A tryptophan, accompanied by a tyrosine and a phenylalanine, marked a largely helical site on 2-C-methyl-D-erythritol 2,4-cyclodiphosphate synthase from Nostoc sp., the target of a 118-residue nanobody. All structures and outcomes described here were computed, so they are plausible predictions that no measurement has confirmed.

Target sequence: MTMSIRIGNGYDIHRLVSDRALILGGVHIPHELGLLGHSDADVLTHAIMDAMLGALSLGDIGHYFPPTDPQWAGADSLVLLSQVNELIRTQGWRIGNIDSVVVAERPKLKPHIKTMRDKLADILQLEPNQIGVKATTNEKLGPVGREEGICAYAVVLLVSSDEIS

Starting nanobody: QVQLVESGGGLVQPGGSLRLSCAASGFGISDYFMIWVRQAPGKGPEWIAYITKSGKIYRDDSTKGRFTISRDNAKNTLYLQMTSLKPEDTALYYCARLTILPYIEMYRGPGTQVTVSS

This is the structural model for those sequences.
Amino acid sequence: MTMSIRIGNGYDIHRLVSDRALILGGVHIPHELGLLGHSDADVLTHAIMDAMLGALSLGDIGHYFPPTDPQWAGADSLVLLSQVNELIRTQGWRIGNIDSVVVAERPKLKPHIKTMRDKLADILQLEPNQIGVKATTNEKLGPVGREEGICAYAVVLLVSSDEIS
Amino acid sequence: QVQLVESGGGLVQPGGSLRLSCAASGFGISDYFMIWVRQAPGKGPEWIAYITKSGKIYRDDSTKGRFTISRDNAKNTLYLQMTSLKPEDTALYYCARLTILPYIEMYRGPGTQVTVSS
Repeated sequence: MTMSIRIGNGYDIHRLVSDRALILGGVHIPHELGLLGHSDADVLTHAIMDAMLGALSLGDIGHYFPPTDPQWAGADSLVLLSQVNELIRTQGWRIGNIDSVVVAERPKLKPHIKTMRDKLADILQLEPNQIGVKATTNEKLGPVGREEGICAYAVVLLVSSDEIS
Repeated sequence: QVQLVESGGGLVQPGGSLRLSCAASGFGISDYFMIWVRQAPGKGPEWIAYITKSGKIYRDDSTKGRFTISRDNAKNTLYLQMTSLKPEDTALYYCARLTILPYIEMYRGPGTQVTVSS
């Protein structure tokens, strides 16, 4: 049996602003500020999508869901994630696992991690133990440390669906 | 011809219920991701519920279980059951079909107006 694998990574950052909801991993998190973007600006979900696309050299989410296209305005990033998952499956690949980190000073994300992980696993049709979600601060350093934005990193392992057993 | 036609909107009192319908023609509704979107005056669109090809449903947290998407494949019709309606639910509601291959496209219907008011 021969397995083909690919690895991809993604990074995204969005500015914190007033009068926007804070959405991370599909979860609305109570906070006085939210993330600025054309979609719901879910930086964690965006990083995961970029990792999936990157693993297959298919570009980034901006090629598929351009921020200048009004049809994607207000888009739910979990729906977009499901479409990227469908795309990788049509290319003959499936997710082996994902690991990720969200970097934010505030709010504290620990109470929300399980819900984020469960929602991501559900939309991707994975078991929760295939998706790691971690949170940390930037130790008050740089733009994230000054609470100007929140960023996320993700790594995805893809496994070929066209295996000969 | 691909067509989506929404119906079932109207004026309703706060706390009331409505069922919206989206009749599809020119394609099989179970062959695509189908979504419900709403747009209030002066606000951006909100993607509120969707159903996958296999029939799995998802909904936005903002409606907190008050809205339920469903479909009837024999009638080729998508539904949105709305309960406990609030004035902030006032919007144009439309359904849409999502595709990613050969290119990304959202095809939407003209929508049906829901107005929640005393």

Residues were numbered sequentially along each chain, without an antibody numbering scheme. The target's tryptophan, W72, lay against the binder's framework residue W47 and against L98, I104 and M106 of CDR3. In CDR2, K53 and K56 formed salt bridges with the target's E86 and D122, respectively.

The first design combined F33L in CDR1, Y58F in CDR2, and L101N and I104L in CDR3, and was predicted to bind about as tightly as the start. Binder residue 33 shifted from the target's S82 to V79, and residue 104 exchanged target Y64 for Q83. Lacking a hydroxyl, F58 lost a hydrogen bond to the target's D122 backbone, while N101 made no lasting contact. The edits were not kept.

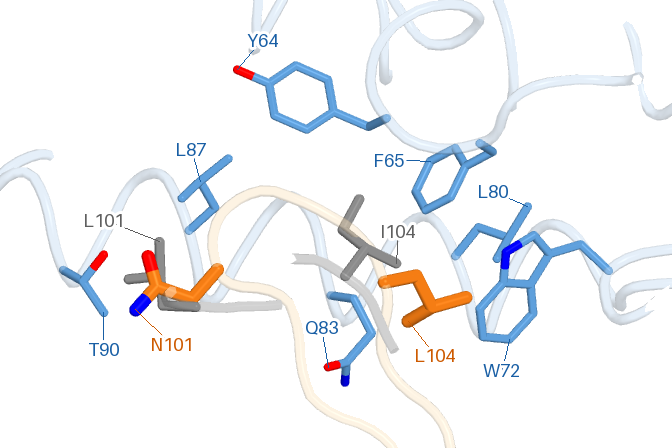
I104L and L101N near target F65, W72, Q83 and T90, with old side chains in gray, new ones in orange and target residues in blue. Only one of the repeated predictions is pictured each time, with dashes for its possible hydrogen bonds; the text goes by what most predictions agree on, which may be fewer bonds.

Combining F33L, Y58F and I104L with T99E in CDR3 was predicted to weaken binding. T99 had made no steady contact, and the edited nanobody could not be placed reliably on the target, so contacts offered no explanation.

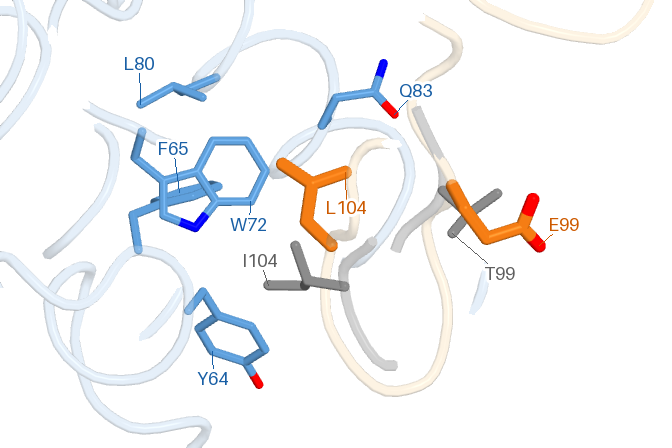
I104L and T99E, with target Y64, F65, W72 and Q83.

A design carrying Y50W, Y58W, I100M and M106E was expected to be a far weaker binder than the start. All four original residues had touched the target: Y50 at V79, Y58 at D122 and I123, I100 at Q83 and L87, and M106 at Q71 and W72. Bulkier CDR2 rings or a charge beside W72 may have fitted poorly, but no dependable structure emerged to show this.

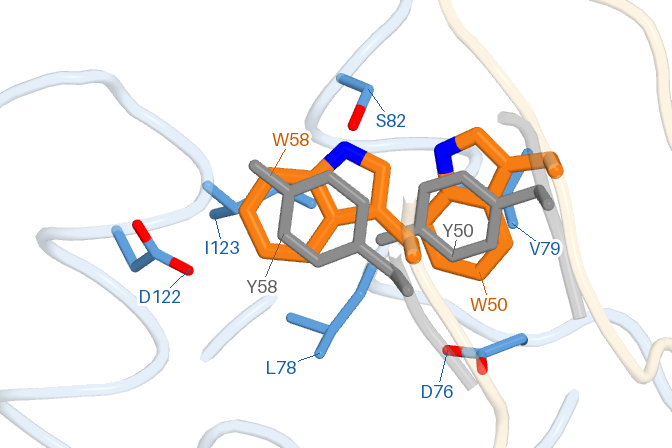
Y50W and Y58W beside target V79, D122 and I123.

Together, F33L, K56R, Y58F and I104L left predicted binding essentially unchanged. The binder's arginine preserved the salt bridge to target D122, bonded to its backbone and reached Q125, while F58 lost its hold on D122. These changes may have offset each other, and the start remained the best design so far.

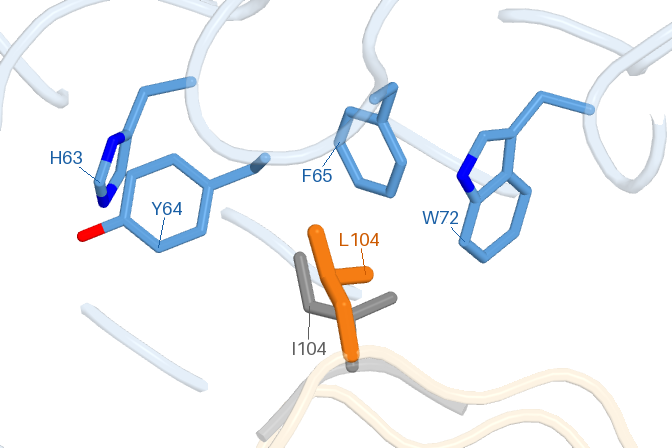
I104L among target H63, Y64, F65 and W72.

With Y58F, T99E, P102D and I104L, the nanobody was again expected to bind much like the start. The new CDR3 acids only grazed the target, E99 at Q83 and D102 at H63 and Y64. Binder Y50 gained a hydrogen bond to target D76, but the M106 backbone lost one to target Q71.

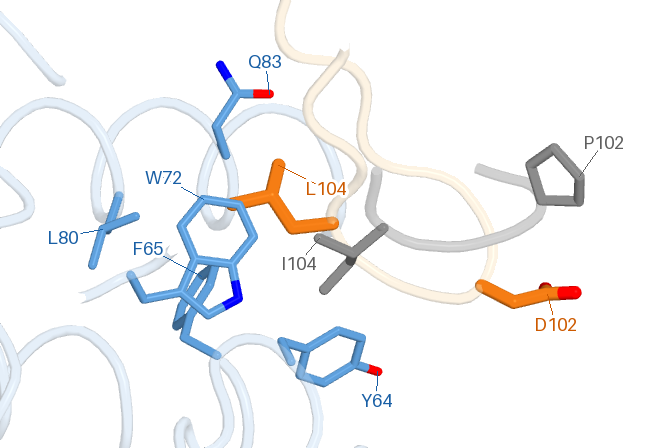
I104L and P102D near target Y64, F65, W72 and Q83.

The edits T52L, I57A, Y58F and I104L gave a design predicted to bind more weakly than the start. Neither T52 nor I57 in CDR2 had held a steady contact, and the new complex was too uncertain to reveal a cause.

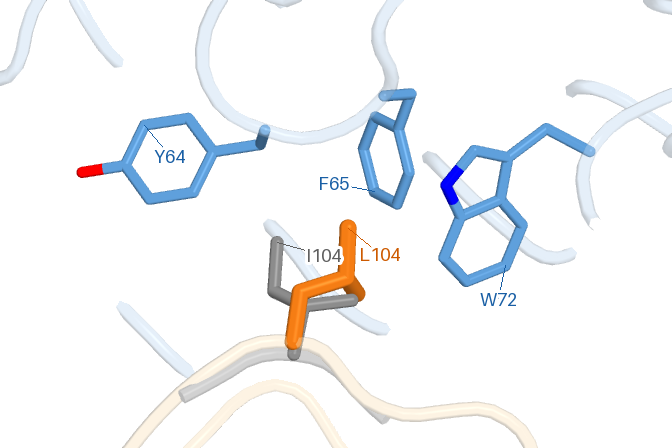
I104L, with target Y64, F65 and W72.

Next, F33L, T99Q, L101G and P102E were predicted to strengthen binding. Binder L33 rested on target V79 instead of S82, but the edited CDR3 residues made little or no contact. Their neighbours changed partners: Y103 settled against target H63 and Y64, and I104 left Y64 and W72 for Q83. Glycine's backbone freedom may have let the loop rearrange, although no edit was tested alone. All four were carried forward in the new best design so far.

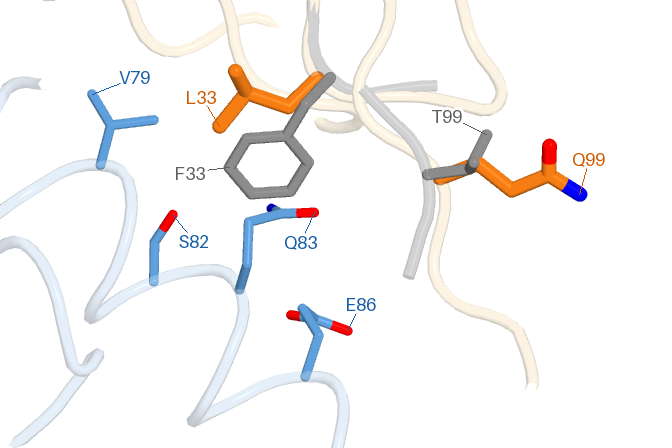
F33L and T99Q alongside target V79, S82, Q83 and E86.

On this background, Y58F and Y103R made no appreciable difference to predicted binding and were set aside. Binder F58 lay against target D122 and I123 without the tyrosine's hydrogen bond, though K56 gained one to the D122 backbone. R103 only brushed the target's H63, Y64 and P66.

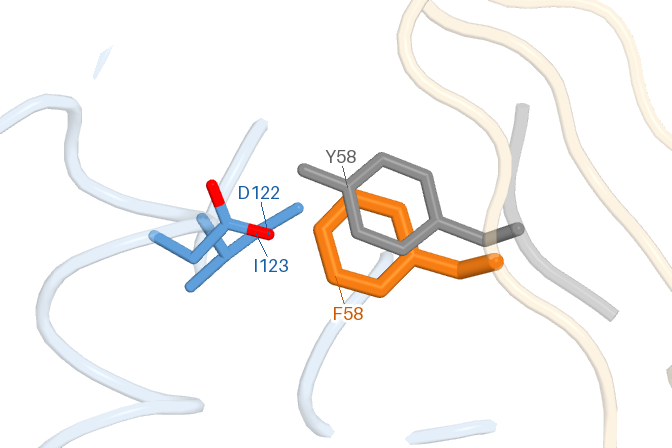
Y58F beside target D122 and I123.

The combination of G28T, Q99E, I100L and I104L was expected to be neither stronger nor weaker as a binder, and was also dropped. Binder positions 28 and 99 still had no steady partner. L104 added contact with target W72, whereas L100 lost Q83 and retained E86 and L87.

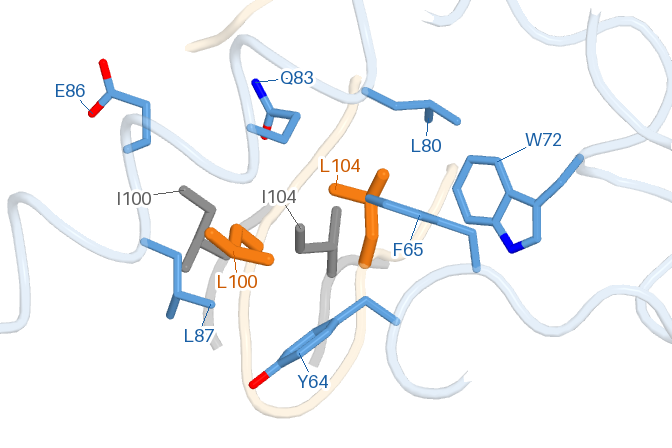
I104L and I100L amid target F65, W72, Q83, E86 and L87.

Pairing Y103R with I104L produced a design predicted to bind far more tightly than the best design so far. Binder L104 reached target W72, retained F65 and Q83, and formed a backbone-to-backbone hydrogen bond with Y64. The binder's E102 gained a backbone hydrogen bond to target H63, and I100 met target Y64, although R103 itself hardly engaged. Leucine branches farther from the backbone than isoleucine, which, with the ring at 103 gone, may have let the loop lie closer. Each edit had appeared in other combinations without a gain, suggesting that they worked together. Both were kept.

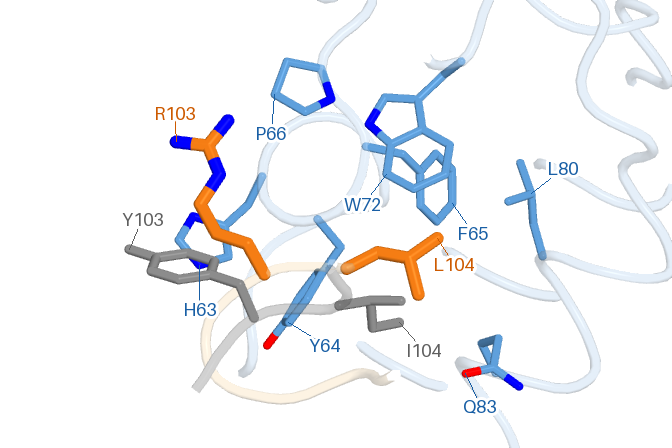
I104L and Y103R, with target H63, Y64, F65, W72 and Q83.

Adding G28T, S54D, K56R and Y58F left predicted binding about level, so none was retained. Binder D54 and R56 both formed hydrogen bonds with target Q125, and R56 bonded to the D122 backbone. However, the salt bridge from position 56 and the hydrogen bond from position 58 to D122 disappeared, perhaps cancelling the benefit.

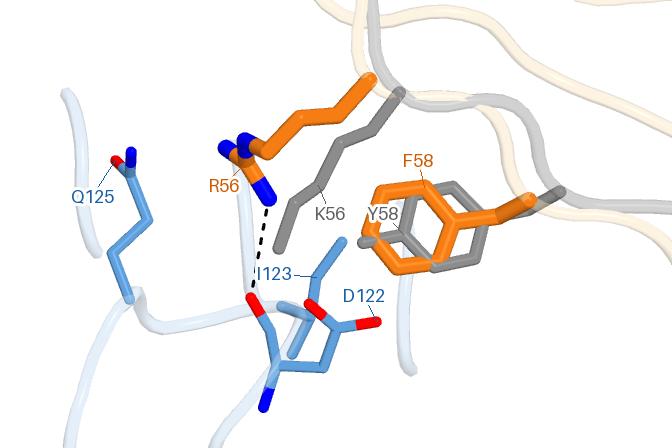
Y58F and K56R near target D122, I123 and Q125.

A slightly weaker binder was expected from Y58F with E105Q. Binder F58 kept contact with target I123 but lost D122, while CDR3 residue 105 skimmed target W72 as either acid or amide. The small cost could not be assigned to either edit.

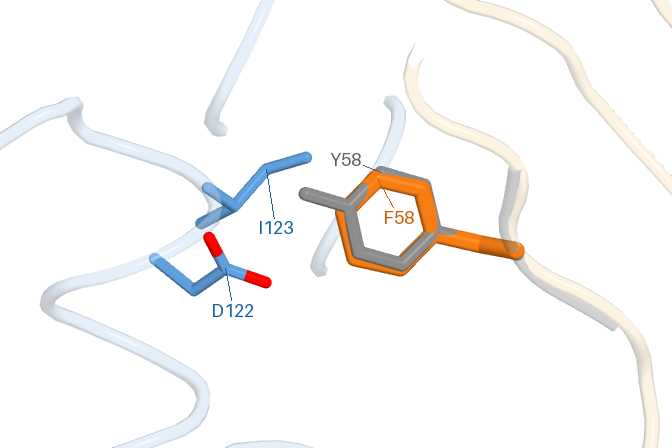
Y58F, with target D122 and I123.

The CDR2 edits T52S, K56R, I57A and Y58F were predicted to strengthen binding slightly. Binder R56 held target D122 by both a salt bridge and a backbone hydrogen bond, plausibly making up for the hydroxyl missing from F58, which rested on I123. The framework's D61 regained a salt bridge to target K119. S52 and A57 had no steady contacts, so any contribution from them was probably indirect. This became the best design so far.

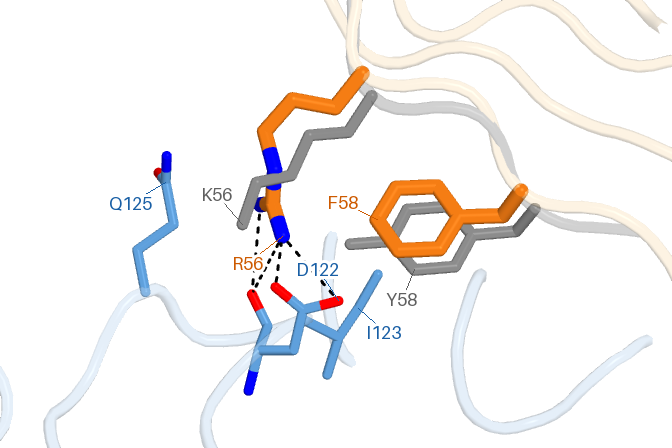
Y58F and K56R beside target D122, I123 and Q125.

Introducing R56N and G101I was predicted to weaken binding greatly. The short, neutral asparagine lost both links to target D122, and I101 found no stable partner. Binder L33, L98 and I100 also lost contact with target V79, Q83 and L87, respectively. The missing charge, a stiffer CDR3 or both could have been responsible.

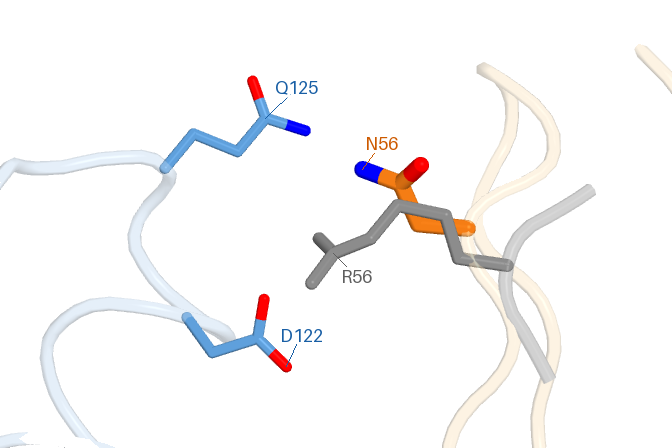
R56N near target D122 and Q125.

The best design overall therefore carried F33L, T52S, K56R, I57A, Y58F, T99Q, L101G, P102E, Y103R and I104L. Its interface was modelled with confidence, and it was expected to be a far stronger binder than the start.

Final nanobody: QVQLVESGGGLVQPGGSLRLSCAASGFGISDYLMIWVRQAPGKGPEWIAYISKSGRAFRDDSTKGRFTISRDNAKNTLYLQMTSLKPEDTALYYCARLQIGERLEMYRGPGTQVTVSS

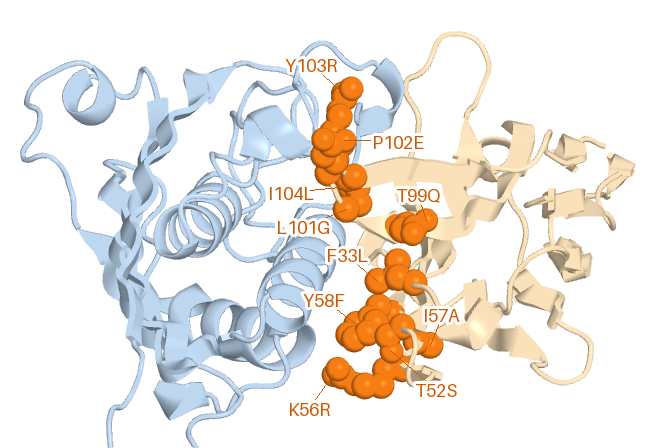
The final complex, with the target in pale blue, the binder in pale orange and side chains that differ from the start as orange spheres.

For this target, the predictions favored a hydrophobic centre, with binder W47, L98, L104 and M106 around target W72, L33 and Y50 on V79, and I100 between Y64 and the helix bearing Q83 and L87. They also favored backbone hydrogen bonds between CDR3 and target H63 and Y64, seen when R103 and L104 were paired in a loop containing G101. Complementary charges completed the interface: binder K53 with target E86, lysine or arginine at 56 with D122, and D61 with K119. Binder position 58 accepted tyrosine or phenylalanine against target I123. The changes to avoid, each tested only in combination, were a short neutral residue at 56 with isoleucine at 101, and tryptophans at 50 and 58 with methionine at 100 and an acid at 106.